# Reshaping a nanobody against a Vulcanisaeta GINS protein

The starting design is a 121-residue nanobody that sits against a mostly helical surface of a DNA replication complex GINS family protein from an unclassified Vulcanisaeta.

Target sequence, possibly one domain of the protein: MLEVLIKRGVASLLDEDKIGSEEILKRVWLENRAPSELRELPRDFYVRARLSMVGGDQRSVRIYAQQLRELAQLRLRKILTLLAVNPGIADSRDFLDKLTIEEEELVKSIAPIIREFLNAVVGLQ

Starting nanobody: QVQLVESGGGLVQAGGSLRLSCAASGYTSSILQIGWFRQAPGKEREGVAAMIISVGEPLYADSVKGRFTISRDKGKNTVYLQMDSLKPEDTATYYCAAYIQTSDGGLKLQWGQGTQVTVSS

Structure prediction before any mutation:
């Protein structure tokens, strides 16, 4: 796994693949710009963000991680709201194409649970 | 902490222009991003324009791109929104907003009180 190799110092992330704090702040703004719309992120965005923290000083990494957490939580709130309204979006390519790998795995794990819950509430089999 | 004060709102005819100002005071070195949101009656508050302080990069909503220009007076900690070619749909309360790094390492979105912009047809 490239992430493991970078953390062990065997490989490094190319500069054009690194995600700066300004890009995270831009993505936070985009999510806040239209609170009801989920913006597209590249599928490897969180992986590249985590790898971009490798080798940073402690304070800078802490600040960066908090900015990244803000972005992820804004997106998570939107994803969960959409799933609660219609867990069938987990089958929508248009929706899935907006997600990172981690977010898609989360959606695929949670959507069946939500669907089963809603069916149980109304007594459908 | 950080205080944000808007000015420059008013009534203008469609096709006209206005310039909004946001003066930031207090612990302004904590500001990471500053810009403008707006809210029309019955609608959600939406982002209009912002500037990422570290690189001076402007961000715009698609609906205002090419008509609105955000700029900053670095020496006075003042952010401006030049609004040209105004349309009735630009009518809203405009809020200055800043993303602030708090002392415990968190992020906080700080708001001004708002200024009214009304564009008549």
């Amino acid at each position: 796994m490239l992430e493991v190799l970078i953390k062990r110092g065997v490989a490094s992330l190319l500069d054009e693949d690194k995600i700066g704090s300004e890009e995270i702040l831009k993505r936070v703004w985009l999510e806040n710009r239209a609170p009801s719309e989920l913006r597209e992120l590249p599928r490897d965005f969180y992986v590249r963000a985590r790898l971009s923290m490798v080798g940073g000083d402690q304070r800078s990494v802490r600040i960066y991680a908090q900015q990244l957490r803000e972005l992820a939580q804004l997106r998570l709130r939107k994803i969960l709201t959409l799933l609660a309204v219609n867990p069938g979006i987990a089958d929508s390519r248009d929706f899935l194409d907006k997600l990172t790998i981690e977010e898609e795995e989360l959606v695929k794990s949670i959507a069946p649970i939500i669907r089963e819950f809603l069916n149980a509430v109304v007594g459908l089999q | 902490q950080v205080q944000l004060v808007e000015s420059g709102g008013g009534l203008v005819q469609a096709g006209g222009s206005l310039r909004l100002s946001c003066a930031a005071s207090g612990y302004t070195s904590s500001i990471l991003q500053i810009g403008w949101f707006r809210q029309a009656p019955g609608k959600e508050r939406e982002g209009v324009a912002a500037m990422i302080i570290s690189v001076g990069e402007p961000l715009y909503a698609d609906s205002v791109k090419g008509r609105f220009t955000i700029s900053r007076d670095k020496g006075k900690n003042t952010v401006y929104l030049q609004m040209d070619s105004l349309k009735p749909e630009d009518t809203a309360t405009y809020y200055c907003a800043a993303y602030i790094q708090t002392s415990d390492g968190g992020l906080k979105l700080q708001w001004g009180q708002g200024t009214q912009v009304t564009v008549s047809s």

All structures and effects described here come from a prediction model rather than from measurement, so real binding may differ. Residues are numbered sequentially along each chain, not by an antibody scheme.

The nanobody's first two binding loops, CDR1 and CDR2, cover target Glu22, Leu25, Lys26 and Trp29. Its framework meets target Asn32, Arg33 and Ser36, while the third loop, CDR3, spans from target Val28 and Asn32 to Ile63, Gln67 and Glu70. Each variant is made from, and compared with, the best design so far, called the parent.

## 1. Q33M

Gln33 in CDR1 rests on target Trp29 and hydrogen-bonds to the backbone of target Leu25. Is the effect of Q33M on affinity positive, negative, or null?

Prediction: Positive. Met33 gives up the hydrogen bond and lies against both Leu25 and Trp29, while binder Val55 eases away from target Glu22. A flexible, nonpolar side chain probably suits this hydrophobic patch better than an amide. The variant becomes the parent.

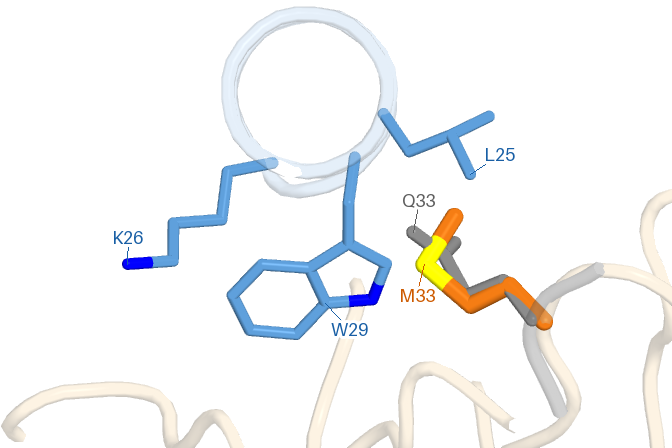
Q33M beside target Leu25, Lys26 and Trp29, with the old side chain gray, the new one orange and target residues blue. Throughout, dashed lines are the polar contacts of just the one model drawn; the text follows the consensus of the predictions, so the two can differ.

## 2. G105L

Gly105 in CDR3 only grazes target Gln66. What does G105L do to affinity?

Prediction: Raises it. Leu105 reaches target Arg59, Arg62 and Ile63. Arginine has a hydrocarbon stem beneath its charged tip, so leucine plausibly finds nonpolar surface that glycine leaves uncovered. G105L is carried forward.

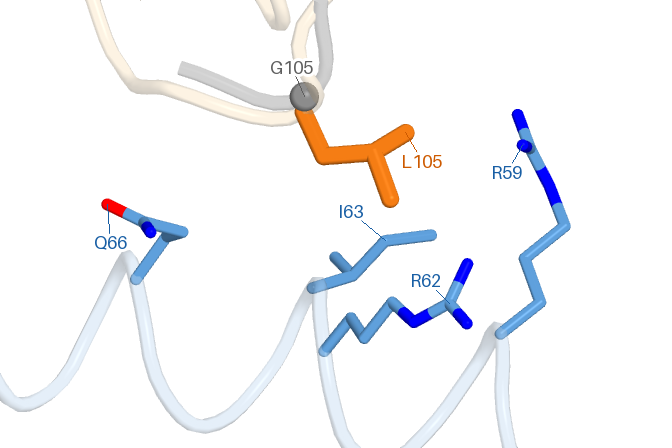
G105L with target Arg59, Arg62, Ile63 and Gln66.

## 3. V55T

Val55 in CDR2 now has only a glancing contact with target Glu22. Would you say V55T pushes affinity up or down?

Prediction: Neither direction, it seems. Thr55 makes no lasting contact, and binder Ile52 slips off target Lys26. Position 55 appears too peripheral for this replacement to matter. The parent stays.

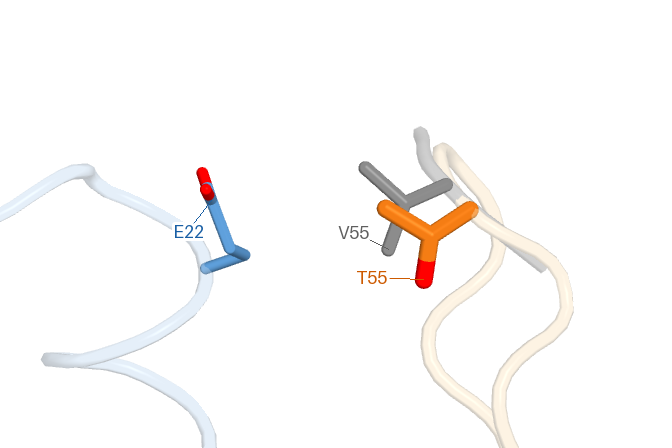
V55T near target Glu22.

## 4. L107F

Leu107 in CDR3 lies against target Leu25 and Glu70. Is this binder improved by L107F?

Prediction: It appears not; binding worsens. Phe107 touches target Gln67 instead, and binder Leu105 loses target Arg62 and Ile63. In this parent, the ring seems unable to settle where leucine sits. The variant is set aside.

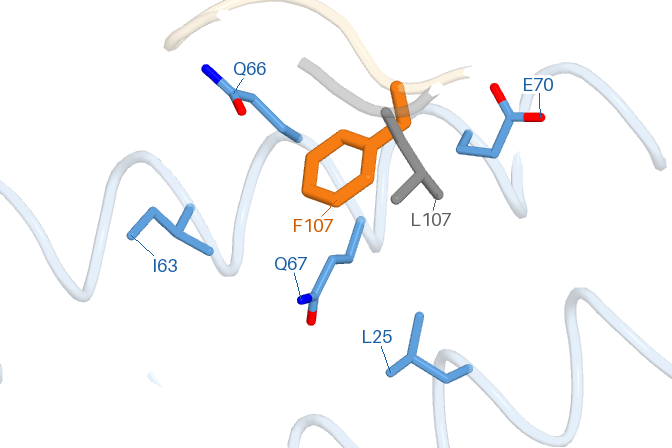
L107F among target Leu25, Ile63, Gln66, Gln67 and Glu70.

## 5. L105P/L107D

Binder Leu105 covers target Arg59, Arg62 and Ile63, and binder Leu107 meets target Leu25 and Glu70. What is the expected affinity change for L105P/L107D?

Prediction: A decrease. Neither new residue holds a contact. Binder Tyr99 leans onto target Leu25 and Glu70 but loses its hydrogen bond to target Asn32. Proline may constrain the loop and aspartate may be repelled by Glu70, though their effects cannot be separated here. Both leucines stay.

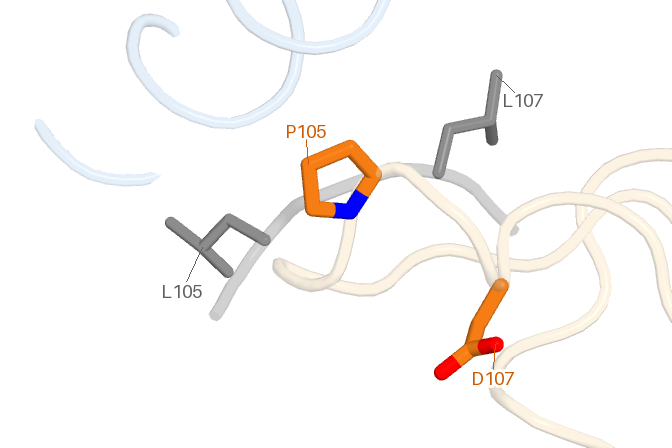
L105P/L107D, with the old binder overlaid on the new pose and no target residue near enough to draw.

## 6. L59I/Y99D

Leu59 in CDR2 rests on target Lys26 and Trp29. Tyr99 in CDR3 touches target Val28 and hydrogen-bonds to target Asn32. Is the effect of L59I/Y99D positive, negative, or null?

Prediction: Strongly negative. Ile59 keeps leucine's partners, whereas Asp99 has none. Binder Ile52 also loses target Lys26, and binder Leu107 gains target Gln67. The contacts cast suspicion on the missing tyrosine, but a paired replacement cannot establish that. The parent is unchanged.

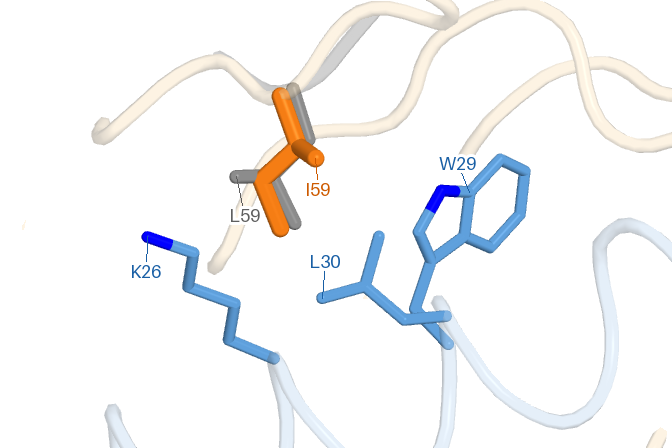
The L59I replacement with target Lys26, Trp29 and Leu30.

## 7. L32N/L107F

Leu32 in CDR1 just brushes target Leu25 and Gln67, while binder Leu107 sits on target Leu25 and Glu70. What does L32N/L107F do to affinity?

Prediction: Raises it. Binder Asn32 is as lightly engaged as the leucine it replaces, but Phe107 now spreads across target Leu25, Gln66, Gln67 and Glu70. Binder Tyr99 gains packing and a hydrogen bond with Glu70, and binder Ile52 reaches Leu25, although binder Leu105 again loses target Arg62 and Ile63.

Since L107F alone is unfavorable, the difference lies with position 32. Asparagine may leave the ring room to seat itself, a reminder that a replacement's value can depend on its neighbors. Both replacements join the parent.

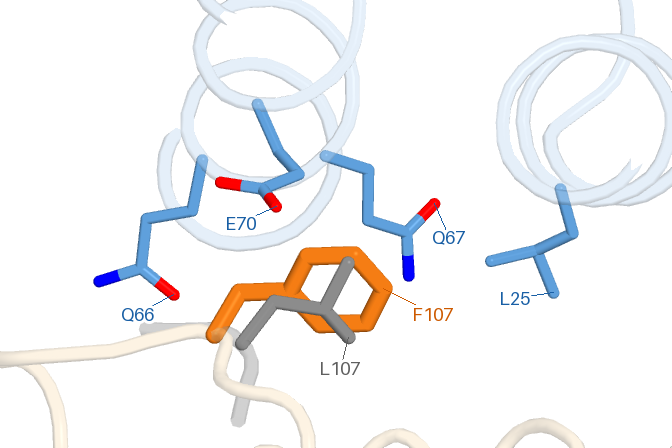
The L107F replacement with target Leu25, Gln66, Gln67 and Glu70.

## 8. Q101T

Gln101 in CDR3 touches target Ile63 and hydrogen-bonds to its backbone, as well as to target Gln66 and Gln67. In your view, does Q101T push affinity up or down?

Prediction: Up. Thr101 keeps the Ile63 packing without those hydrogen bonds. Binder Leu105 lies against target Arg59 and Arg62, and framework Asp62 forms a salt bridge with target Arg33. The shorter side chain may let the surrounding interface settle, and hydrogen bonds that compete with water often contribute little. Q101T is kept.

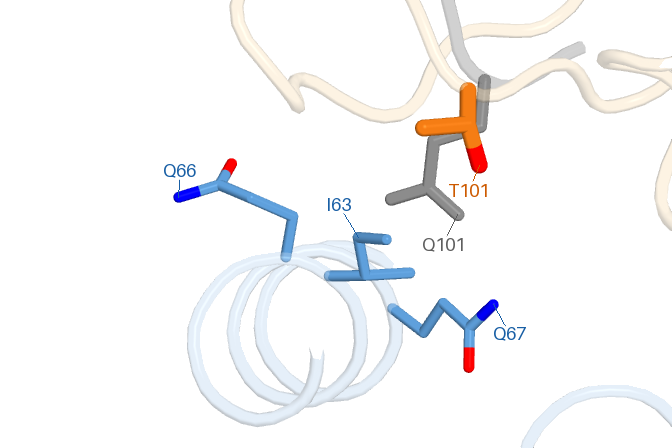
Q101T beside target Ile63, Gln66 and Gln67.

## 9. Y99A

Binder Tyr99 now presses against target Val28 and Glu70 and hydrogen-bonds to target Asn32 and Glu70. Is this binder improved by Y99A?

Prediction: It appears not; binding worsens greatly. Ala99 has no stable contact, and binder Phe107 loses target Leu25. This single replacement isolates the tyrosine, whose ring and hydroxyl probably tie the two helical stretches of the site to CDR3. Tyr99 stays.

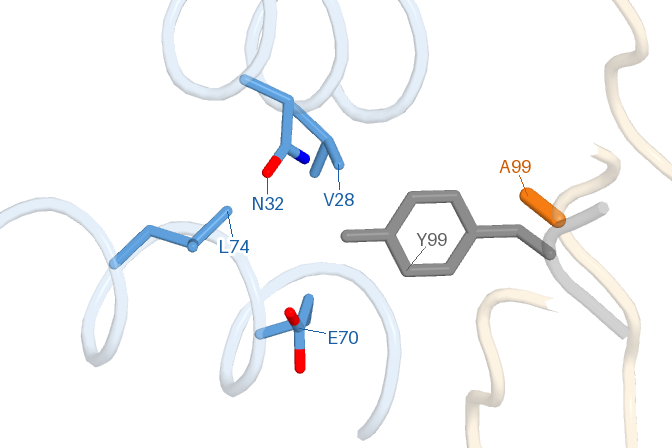
Y99A with target Val28, Asn32, Glu70 and Leu74.

## 10. F107L

Binder Phe107 covers target Leu25, Gln66, Gln67 and Glu70. What affinity change is expected from F107L, which restores the original residue?

Prediction: A decrease. Leu107 reaches only Gln67 and Glu70. The binder also loses Tyr99's hydrogen bond to Glu70, Thr101's contact with target Ile63 and Asp62's salt bridge. With binder Asn32 and Thr101 present, the broader ring appears to fill the site better. The parent keeps Phe107.

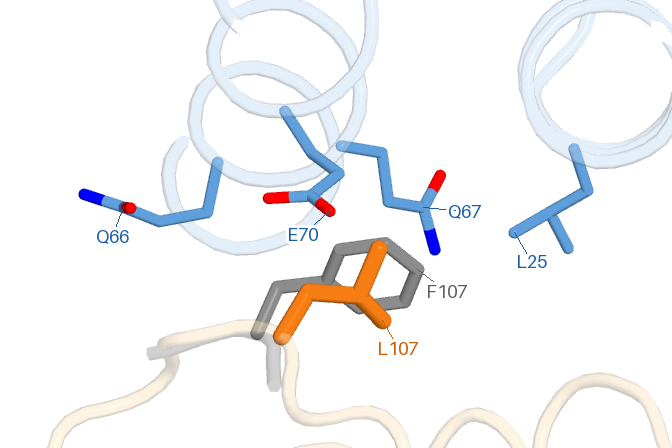
F107L against target Leu25, Gln66, Gln67 and Glu70.

## 11. Y99N/F107I

Binder Tyr99 engages target Val28, Asn32 and Glu70, and binder Phe107 spans target Leu25, Gln66, Gln67 and Glu70. Is the effect of Y99N/F107I positive, negative, or null?

Prediction: Negative, by a wide margin. Asn99 retains only a hydrogen bond to Glu70, and Ile107 misses Leu25. Framework Glu44 parts from target Pro35, and the binder's Asp62 salt bridge opens. Smaller side chains seem unable to stand in for the two rings, though each one's share of the loss is unclear. Neither replacement is kept.

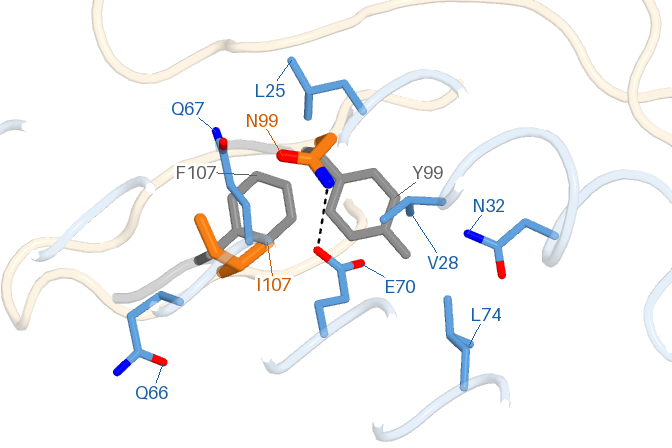
Y99N/F107I among target Leu25, Val28, Asn32, Gln66, Gln67, Glu70 and Leu74.

## 12. E57F

Glu57 in CDR2 forms a salt bridge with target Lys26. What does E57F do to affinity?

Prediction: Lowers it. Phe57 finds no lasting partner. The likely cost is trading a complementary charge for a hydrophobic ring with nothing on the target to cover. Glu57 remains.

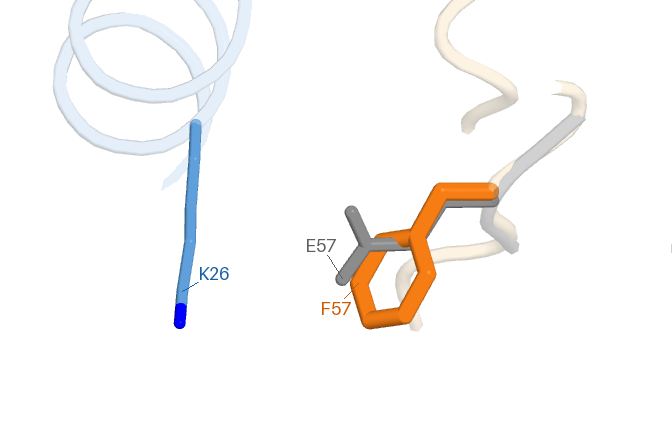
E57F near target Lys26.

## 13. F107I

The parent's Phe107 links target Leu25 with Gln66, Gln67 and Glu70. Do you think F107I alone moves affinity up or down?

Prediction: Down. Ile107 holds only the glutamines. Binder Ile52 loses Leu25, and the framework loses Glu44's contact with target Pro35 and Asp62's salt bridge. Like leucine, isoleucine probably lacks the reach to span this site, hydrophobic though it is. The parent stands.

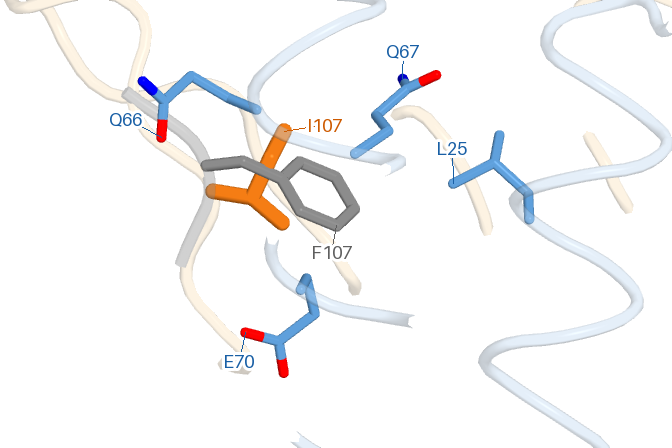
F107I with target Leu25, Gln66, Gln67 and Glu70.

## 14. T101V

Binder Thr101 rests on target Ile63. Is this binder improved by T101V, which swaps a hydroxyl for a methyl group?

Prediction: It appears not; affinity is about the same. Val101 also rests on Ile63, while binder Asn32 trades its contact with target Leu25 for a hydrogen bond to target Gln67. A compact, branched shape seems to matter more here than the hydroxyl. Thr101 is retained.

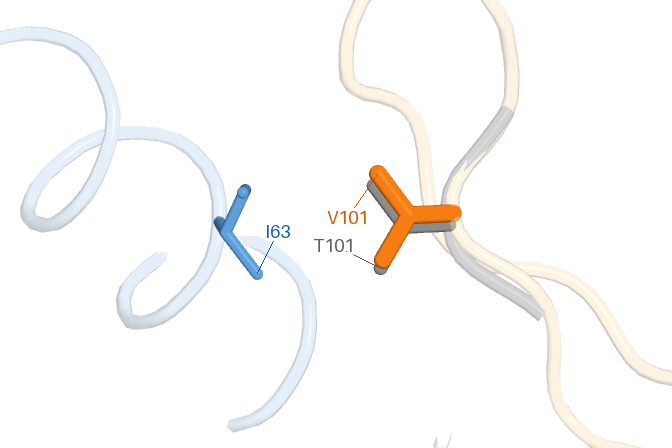
T101V beside target Ile63.

## 15. I52T

Ile52 in CDR2 lies against target Leu25 and Lys26. What is the expected affinity change for I52T?

Prediction: A decrease. Thr52 turns to target Glu22, touching it and forming a hydrogen bond. Binder Tyr99 gains target Trp29 and binder Phe107 gains target Val28, but framework Glu44 loses target Pro35, and framework Ala61 and Asp62 lose target Arg33. The new polar contact apparently does not repay the lost packing. Ile52 stays.

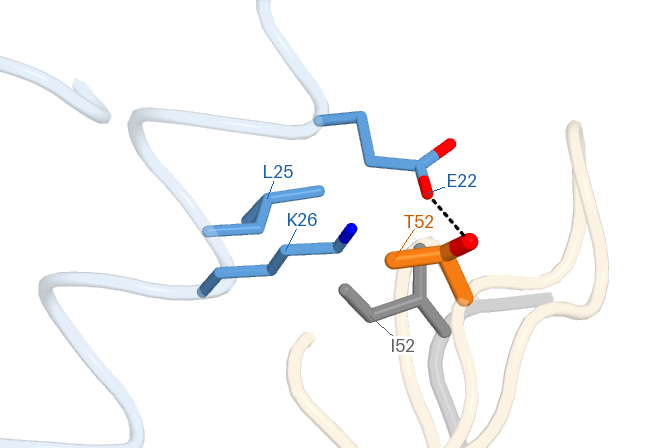
I52T with target Glu22, Leu25 and Lys26.

## 16. N32W

The binder's Asn32 sits against target Leu25 in this parent. Is the effect of N32W positive, negative, or null?

Prediction: Sharply negative. Trp32 keeps Leu25 and adds target Ile63, but binder Leu105 comes off target Arg59 and Ile63. The bulky ring may crowd CDR3, which would fit the idea that a small residue here leaves that loop room. The variant is dropped.

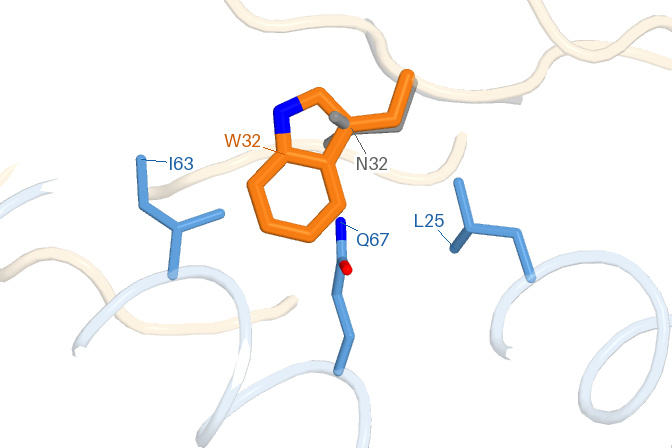
N32W among target Leu25, Ile63 and Gln67.

## 17. F107T

Binder Phe107 contacts target Leu25, Gln66, Gln67 and Glu70. What does F107T do to affinity?

Prediction: Lowers it greatly. Thr107 touches only Gln66. Binder Tyr99 loses its hydrogen bond to Glu70, and framework Glu44 and Ala61 lose target Pro35 and Arg33, respectively. Smaller and more polar than leucine or isoleucine, threonine probably leaves even more of the site uncovered. The parent is retained.

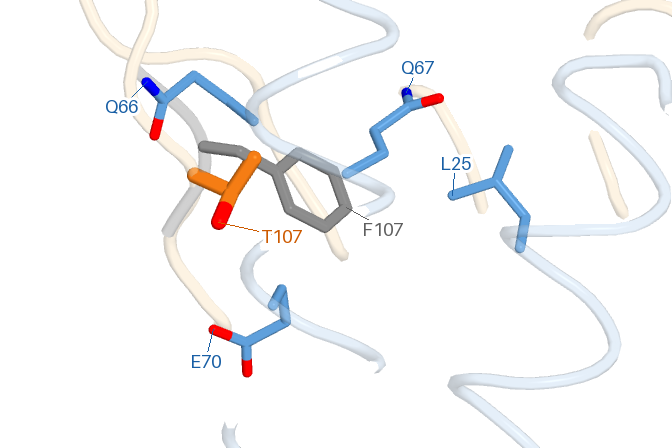
F107T against target Leu25, Gln66, Gln67 and Glu70.

## The resulting design

The best design is variant 8, which carries L32N/Q33M/Q101T/G105L/L107F. It is predicted to bind far better than the start, and its interface is modelled with confidence.

Final sequence: QVQLVESGGGLVQAGGSLRLSCAASGYTSSINMIGWFRQAPGKEREGVAAMIISVGEPLYADSVKGRFTISRDKGKNTVYLQMDSLKPEDTATYYCAAYITTSDLGFKLQWGQGTQVTVSS

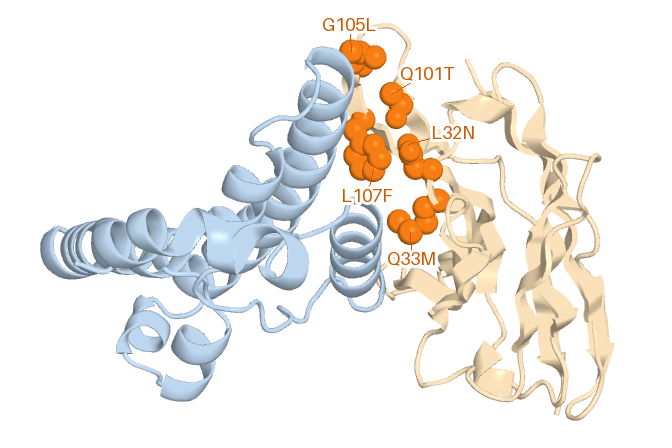
The whole final complex, with the target pale blue, the binder pale orange and the side chains that differ from the start as orange spheres.

## What this target wants from a binder

The predictions favor an aromatic pair in CDR3. Tyr99 combines packing with hydrogen bonds across target Val28, Asn32 and Glu70, and every variant lacking it fares far worse. Phe107 spans target Leu25, Gln66, Gln67 and Glu70, but is favored with asparagine at binder position 32 and not with the original leucine.

Around that pair, they favor nonpolar binder side chains: Met33 on target Leu25 and Trp29, Ile52 on target Leu25 and Lys26, and Leu105 on target Arg59, Arg62 and Ile63. Binder position 101 suits a compact, branched residue, either threonine or valine, and Glu57 supplies a negative charge opposite target Lys26. The framework also meets the target from Asn32 to Ser36, although no variant tests it directly.

The predictions argue against small side chains at binder positions 99 and 107, a bulky tryptophan at 32, a polar threonine at 52, and exchanging the charge at 57 for a hydrophobic ring.